# Fitting an antibody to an acyl carrier protein

The surface this antibody covers on the acyl carrier protein from Bauldia runs across a helical stretch and a neighbouring loop, mixing exposed hydrophobic side chains with acidic ones. Every structure and binding outcome here is computed, so treat each as a plausible estimate that no experiment has checked.

The target: MDTLGRVQKIIAEQLERPSDDVRPETRLENLGDSLDLIEVVYALEVEFKVDVPLNSKAPGESLDTVQDVARIIDRLVAEREAA

The starting antibody Fv: VH: QVQLQESGPGLVKPSETLSLTCTVSGGSVSSSNDNWGWIRQPPGKGLEWIGSINHSGKTHYNPSLKSRVTISVDTSKNQFSLKMNSMTAADTAVYYCARHAPGDGGSTRKALAPPFDYWGQGTLVTVSS VL: QSALTQPPSVSGAPGQRVAISCTGSSANPRRNFFVHWYQQLPRTAPKLLIYGNDKRPSGVPDRFSGSQSGTSASLVITGLQPEDEADYFCQSLDLILVSPVFGTGTKVTVL

Backbone model:
């Protein structure tokens, strides 16, 4: 299962949403409020063994959709492996 | 500009239930990006988050208080409310309502750990026999 | 649920610089330490002073600045003025409890 599929699964499980609700294009604001999304962040940190910075993103990154989350996770994993 | 105002009794007897209401003006409790929160401050002491509610009625509670706290929203009155059961002298505090701020509203950044950007003036609740 | 640790008080003369630390209890300095600061003037509600570690809302003078490093954050007031005498609280988020947590508070006294 690729990063996107793993992210989709975690979001669906944490927010108790059907898998069909959590698509790559689904906007995060439609899945939960800020505190709901913090639960998701912690679960992603555990799954991917990364630290997700809440106060920053790389220049040019979007954080609007499930796909955007997966792209950020891919970057963080790549940075961890290059260190 | 968003304004918040607490209302409710200033005196509660031990073991009884506190009931407070926060009236929002210049903004809407129906906003899908905001949480609306309750925070308390014992006299001369620090701040403690009690819980929050969003437009759909979903709540988040401080785990140490969860068993005796209920927060609700009334969108028709643009209000949200706090009930706290089994009050004791340790619950004497100034109670604030506050907006747990929205993200930027655009597509470039969403704040995952927002501040409390607007606060009510607070209301002192004393628990005394 | 852990409070964030702040010094109980700091003081300075008008025009001086004071700094307030805000320290998390996490052993991992890379964790999601993201801090807001509030000013509470005597007998008033807290007011948002700094958000997102280092950003000032409109109307907050630039003599207030914030920073973060590791599990510690700092609020700095330069050009200290008598009206800055207040309590200051940091606030972050405990990711495990999914709970806003406030610092213990710091009283700033202007001598």
């Amino acid at each position: 299962m690729d990063t996107l599929g793993r992210v989709q699964k975690i979001i669906a499980e944490q927010l108790e949403r059907p898998s069909d609700d959590v698509r790559p294009e689904t906007r995060l604001e439609n899945l939960g409020d800020s505190l709901d999304l913090i639960e998701v962040v912690y679960a992603l940190e555990v799954e991917f063994k990364v630290d997700v910075p809440l106060n920053s993103k790389a220049p040019g990154e979007s954080l609007d959709t499930v796909q955007d989350v997966a792209r950020i996770i891919d970057r963080l994993v790549a940075e961890r492996e290059a260190a | 500009q968003v304004q918040l105002q607490e209302s409710g009794p200033g005196l509660v007897k031990p073991s009884e239930t506190l009931s407070l209401t926060c009236t929002v003006s210049g903004g809407s409790v129906s906003s899908s990006n905001d949480n609306w929160g309750w925070i308390r401050q014992p006299p001369g002491k620090g701040l403690e988050w009690i819980g929050s509610i969003n437009h759909s009625g979903k709540t988040h509670y401080n785990p140490s208080l969860k068993s005796r706290v209920t927060i609700s929203v009334d969108t028709s009155k643009n209000q949200f409310s706090l009930k706290m059961n089994s009050m004791t002298a340790a619950d004497t505090a100034v109670y604030y309502c506050a907006r747990h701020a929205p993200g930027d509203g655009g597509s470039t950044r969403k704040a995952l750990a927002p501040p409390f950007d607007y606060w009510g003036q607070g209301t002192l609740v004393t628990v005394s026999s | 649920q852990s409070a964030l640790t702040q010094p109980p008080s700091v003081s300075g003369a008008p025009g001086q610089r004071v700094a307030i630390s805000c320290t998390g209890s996490s052993a991992n300095p890379r964790r999601n330490f993201f801090v807001h600061w509030y000013q509470q003037l005597p007998r008033t509600a807290p007011k948002l002073l700094i958000y997102g570690n280092d950003k000032r809302p409109s109307g907050v003078p630039d003599r207030f600045s914030g920073s973060q490093s590791g599990t510690s954050a700092s609020l700095v007031i330069t050009g200290l003025q008598p009206e800055d005498e207040a309590d200051y609280f940091c606030q972050s988020l405990d990711l495990i409890l999914v709970s806003p947590v406030f610092g213990t508070g710091t009283k700033v006294t202007v001598l």

Numbering runs sequentially along each chain and follows no antibody scheme. Antibody residues are marked heavy or light. Each trial makes one or more replacements in the template, meaning the best design so far, and is judged against it.

1. Can the heavy K58N variant out-bind the template? No, it is predicted to fall far short. Heavy K58, in CDR-H2, lies against target D36 and forms a salt bridge with it. Asparagine is shorter and uncharged, and the variant cannot be placed on the target with confidence. Losing the charge pair is the likely cause.

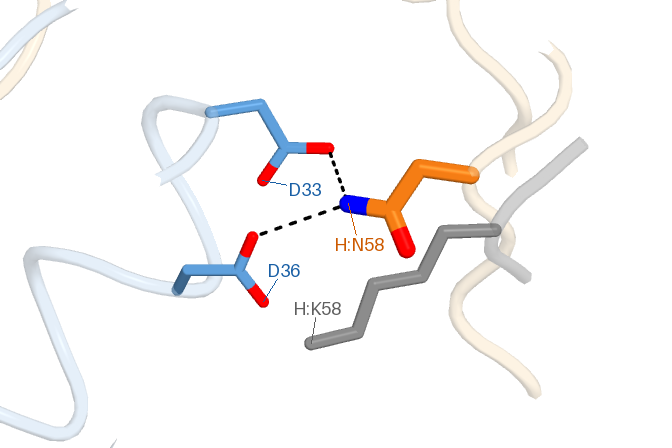
Heavy K58N near target D33 and D36, with the old side chain gray, the new one orange and target residues blue. The close-ups each come from a single predicted structure, whose polar contacts are dashed; the text follows the consensus of the predictions, so the two can differ.

2. Does heavy L112M + light R30E make the antibody stick better? No, predicted binding gets worse. In CDR-H3, methionine keeps the leucine's contact with target L54 and adds target L37 and I38. In CDR-L1, light R30 gives up its salt bridge to target D51, and the glutamate finds no stable partner. CDR-L3 also loses contacts with target Y42 and L35. Putting an acid near an acid may be the problem, but neither replacement is tested alone.

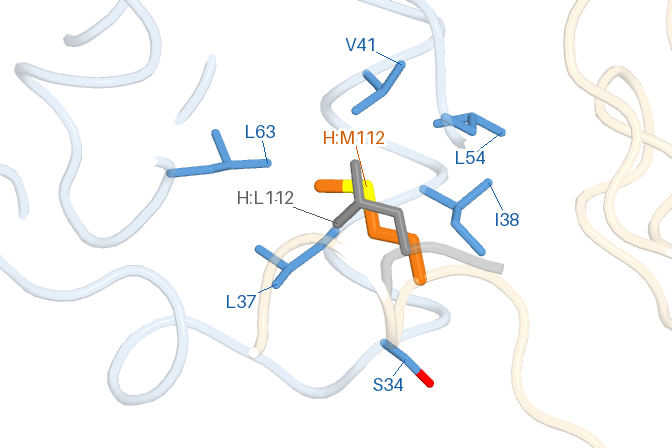
Heavy L112M among target residues including L37, I38 and L54.

3. Does light N53K compromise recognition of the target? Yes, modelled recognition suffers. This CDR-L2 position only grazes target N55, whether it holds asparagine or lysine, and light R30 even gains a salt bridge to target E45. The contacts do not explain the decline, and the starting design remains the template.

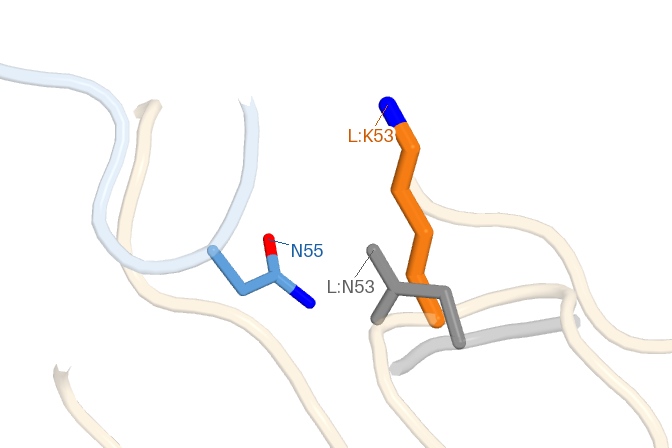
Light N53K beside target N55.

4. True or false: the light L95I variant binds less tightly than the template? False, it is predicted to bind more tightly. Leucine at this CDR-L3 position touches target I38 and L54, whereas isoleucine rests on target I38, V41 and Y42. Branching closer to the backbone seems to suit this hydrophobic helix face, even though heavy H100 leaves target L35 and light R30 loses its salt bridge to target D51. The variant becomes the template.

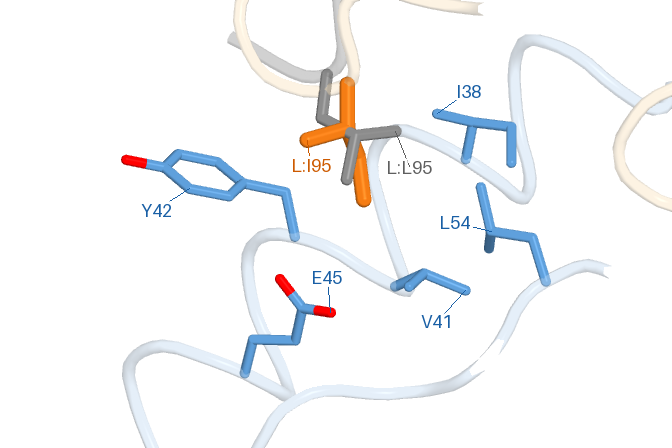
Light L95I with target I38, V41, Y42 and L54.

5. Is heavy N35L deleterious to binding? No, it is computed to be advantageous. In the template, this CDR-H1 asparagine only brushes target D33, S34 and L35. Leucine settles against target D33 and L35, plausibly giving the target's leucine a better nonpolar partner than an amide can. Light R31 also gains a salt bridge to target D51. The replacement is carried forward.

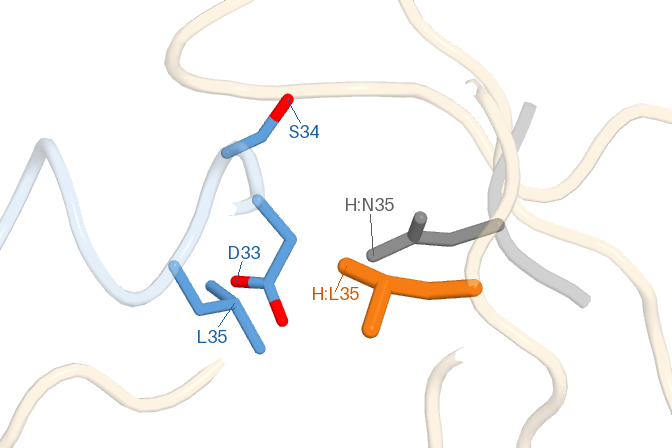
Heavy N35L beside target D33, S34 and L35.

6. Can heavy S107N + light F34L out-bind the template? No, the prediction is a tie. In CDR-H3, heavy S107 has only a faint contact with target K57, and asparagine makes no lasting one. In CDR-L1, leucine covers target L54 and N55 as phenylalanine does, suggesting that the aromatic ring is dispensable. The bridge from light R31 to target D51 disappears, and the template stays as it is.

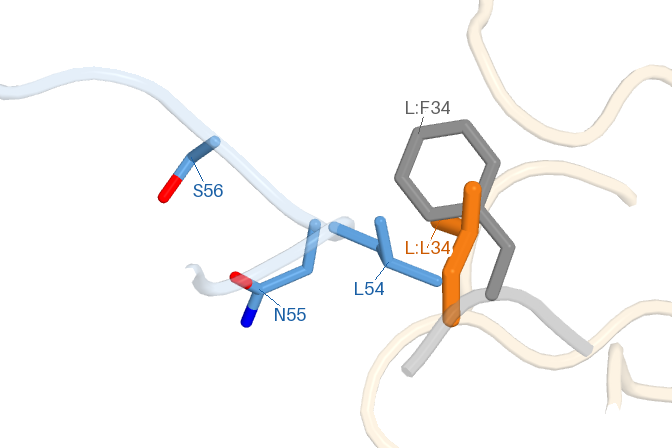
Light F34L against target L54, N55 and S56.

7. Does light I96A give a better grip on the target? No, predicted binding stays roughly where it is. Both isoleucine and the much smaller alanine touch target Y42 from CDR-L3, so the extra bulk apparently contributes little. The template keeps isoleucine.

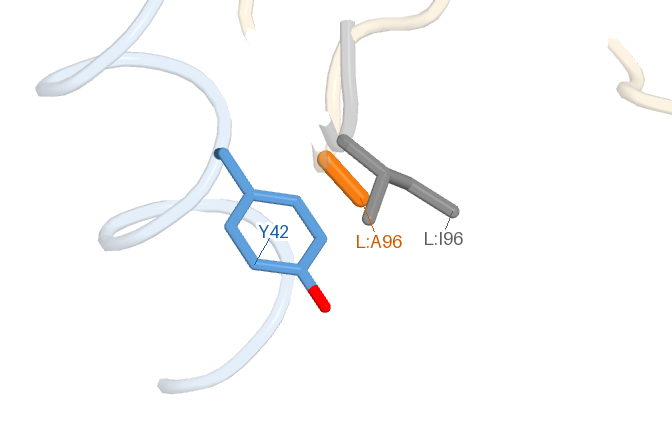
Light I96A next to target Y42.

8. Does light V98L compromise recognition? Yes, binding is expected to weaken. This CDR-L3 valine nestles against target L35, I38 and E39, but leucine retains only target E39. The bridge from light R31 to target D51 goes too. Both side chains are hydrophobic, so shape is the likelier issue, with compact valine fitting where the longer leucine does not.

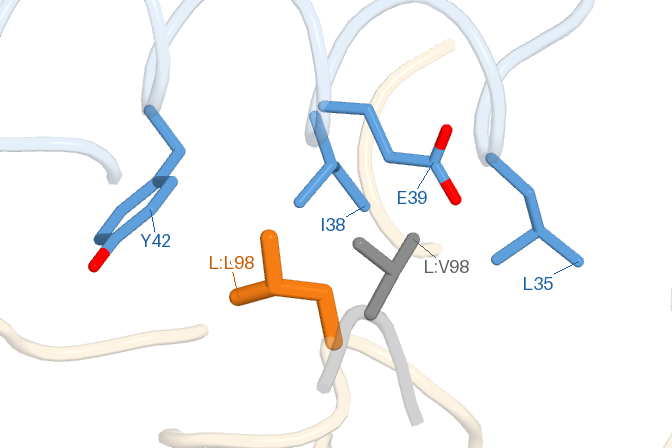
Light V98L with target L35, I38, E39 and Y42.

9. True or false: light I96M loosens binding relative to the template? False, the two are modelled as roughly equal. Flexible methionine meets target Y42 just as isoleucine and alanine do. The position appears tolerant of nonpolar side chains of quite different shapes, and the template is unchanged.

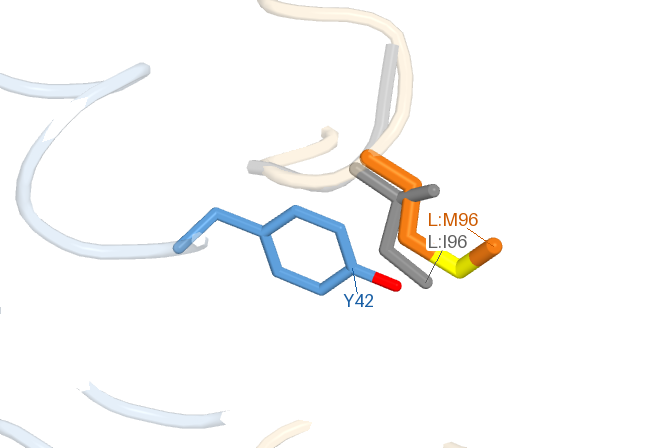
Light I96M next to target Y42.

10. Is heavy K110T deleterious to binding? No, it is predicted to be neutral. This CDR-H3 lysine skims target L54 and N55, and threonine skims only the latter. With no salt bridge of its own, the lysine probably has little to lose. Light R31 again parts from target D51 at no evident cost. The replacement is not kept.

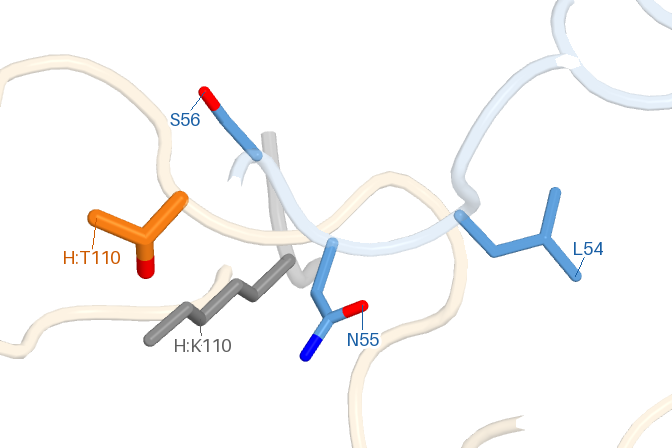
Heavy K110T near target L54, N55 and S56.

11. Can the heavy H60Y variant out-bind the template? No, its computed binding is far worse. Heavy H60, in CDR-H2, hydrogen-bonds to target D33 and sits against target D33, L35 and D36. With tyrosine, no reliable bound arrangement emerges. The larger ring may crowd this site, and its hydroxyl is unlikely to reproduce the histidine's hydrogen bond.

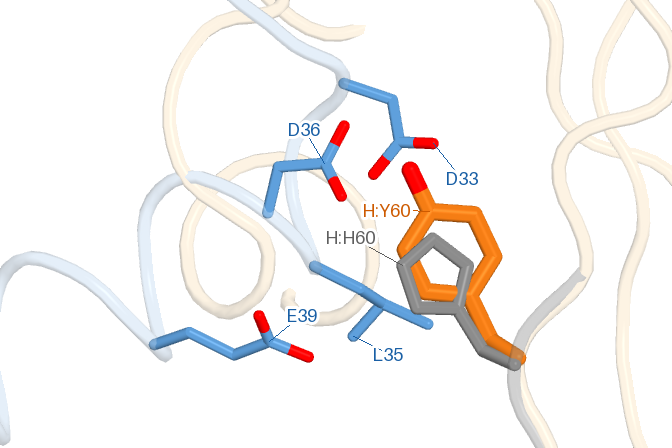
Heavy H60Y, laid onto the template's pose, with target D33, L35, D36 and E39.

12. Does heavy T108K + heavy K110L make the antibody stick better? Yes, it improves predicted binding. Where heavy T108 scarcely reaches target K57, lysine forms salt bridges with target E29 and D64 and lies along target L63, despite the like charge of target R27 nearby. Heavy L110 has no consistent partner. Between them in CDR-H3, heavy R109 gains contact with target L54 and a salt bridge to target E61, while heavy W49 in the framework meets target L35. The new charge pairs are a plausible explanation, though the credit cannot be assigned to either replacement alone. Both enter the template.

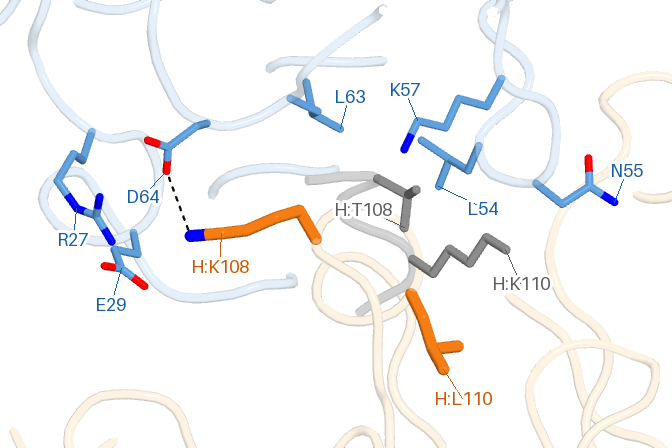
Heavy T108K + heavy K110L with target residues including R27, E29, L63 and D64.

13. Does heavy R109S compromise recognition? Yes, the predicted loss is large. The arginine hydrogen-bonds to the backbone of target P53 and S56, leans on target L54 and L63, and pairs with target E61, although target R75 is close. Serine keeps only target L54. The antibody shifts, bringing heavy L110 onto target L63 but losing other contacts, including the bridge from heavy K108 to target E29. Arginine's long stem and charged tip seem to anchor the loop.

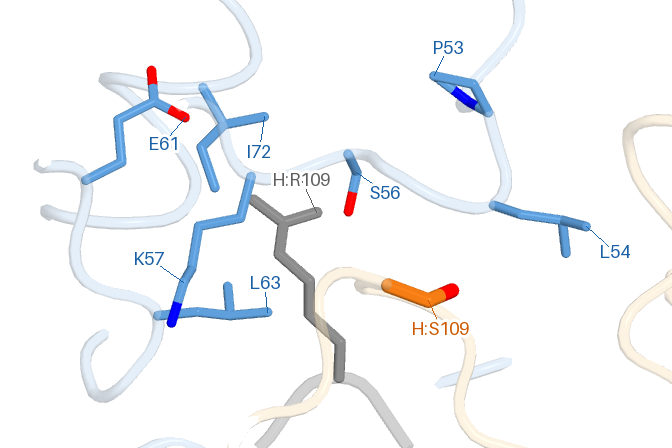
Heavy R109S among target P53, L54, S56, E61 and L63.

14. True or false: the light N53R variant binds less tightly than the template? True, according to the prediction. Asparagine's glancing contact with target N55 gives way to no steady contact at all. Meanwhile heavy K108 loses target L63 and D64, and heavy R109 comes off target L54. Both lysine and arginine fare worse here, so a long positive side chain may do harm indirectly, though how is unclear.

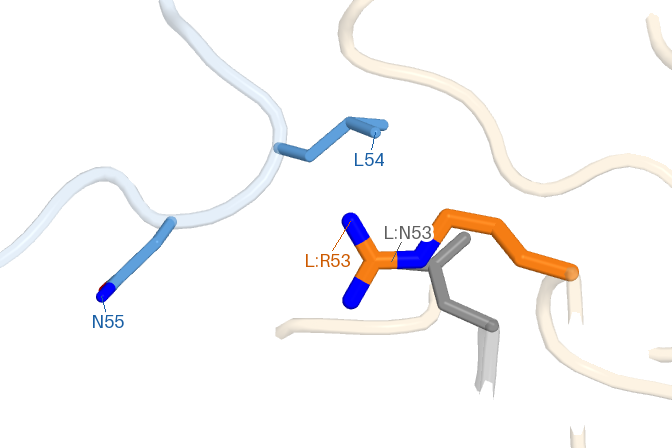
Light N53R near target L54 and N55.

15. Is heavy L35F + heavy R109Y deleterious to binding? Yes, it is computed to be strongly so. Phenylalanine preserves the contacts with target D33 and L35. Tyrosine lies against target L54, S56, K57 and L63, but lacks the arginine's salt bridge and backbone hydrogen bonds. Elsewhere, heavy L112 gains target I38, while the losses include heavy K108's bridge to target E29. Given trial 13, removing the arginine is a reasonable suspect, but the phenylalanine may share the blame. Neither is kept.

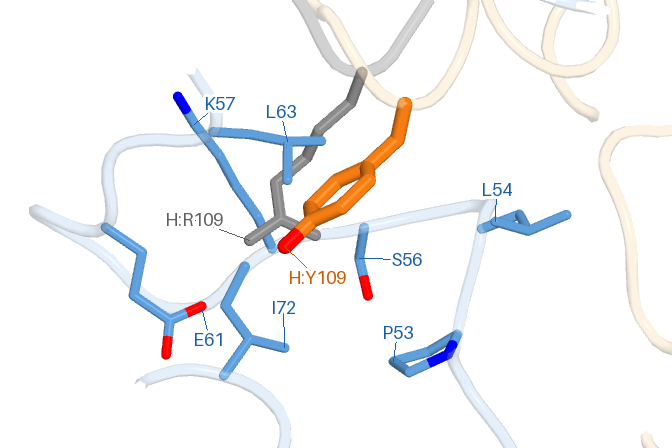
Heavy R109Y among target L54, S56, K57, E61 and L63.

The best design overall comes from trial 12 and carries heavy N35L + heavy T108K + heavy K110L + light L95I. Its interface is modelled with confidence, and it is predicted to bind far better than the starting antibody.

Its sequence: VH: QVQLQESGPGLVKPSETLSLTCTVSGGSVSSSNDLWGWIRQPPGKGLEWIGSINHSGKTHYNPSLKSRVTISVDTSKNQFSLKMNSMTAADTAVYYCARHAPGDGGSKRLALAPPFDYWGQGTLVTVSS VL: QSALTQPPSVSGAPGQRVAISCTGSSANPRRNFFVHWYQQLPRTAPKLLIYGNDKRPSGVPDRFSGSQSGTSASLVITGLQPEDEADYFCQSLDIILVSPVFGTGTKVTVL

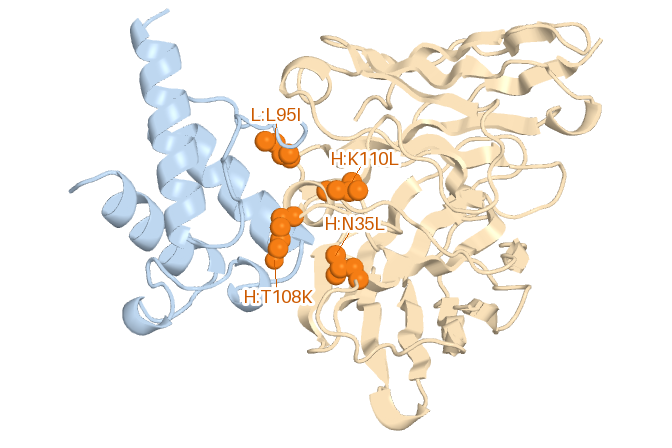
The final complex, with the target pale blue, the antibody pale orange and side chains that differ from the start as orange spheres.

So what does this target want? The predictions favor well-placed polar partners for its acids. That means lysine at heavy 58 for target D36, asparagine at heavy 54 and histidine at heavy 60 for target D33, and lysine at heavy 108 for target E29 and D64. At heavy 109 it means arginine, which engages both target E61 and the loop backbone.

They also favor nonpolar side chains of matching shape: leucine at heavy 35 and valine at light 98 around target L35, and isoleucine at light 95 on target I38 and Y42. Heavy L112 and light F34 cover target L54, while light 96 and heavy 110 appear forgiving.

The predictions argue against removing the positive side chains at heavy 58 and heavy 109, enlarging heavy 60 to tyrosine or light 98 to leucine, and putting lysine or arginine at light 53. Even on this acidic surface, positive charge seems to help only where it reaches a partner.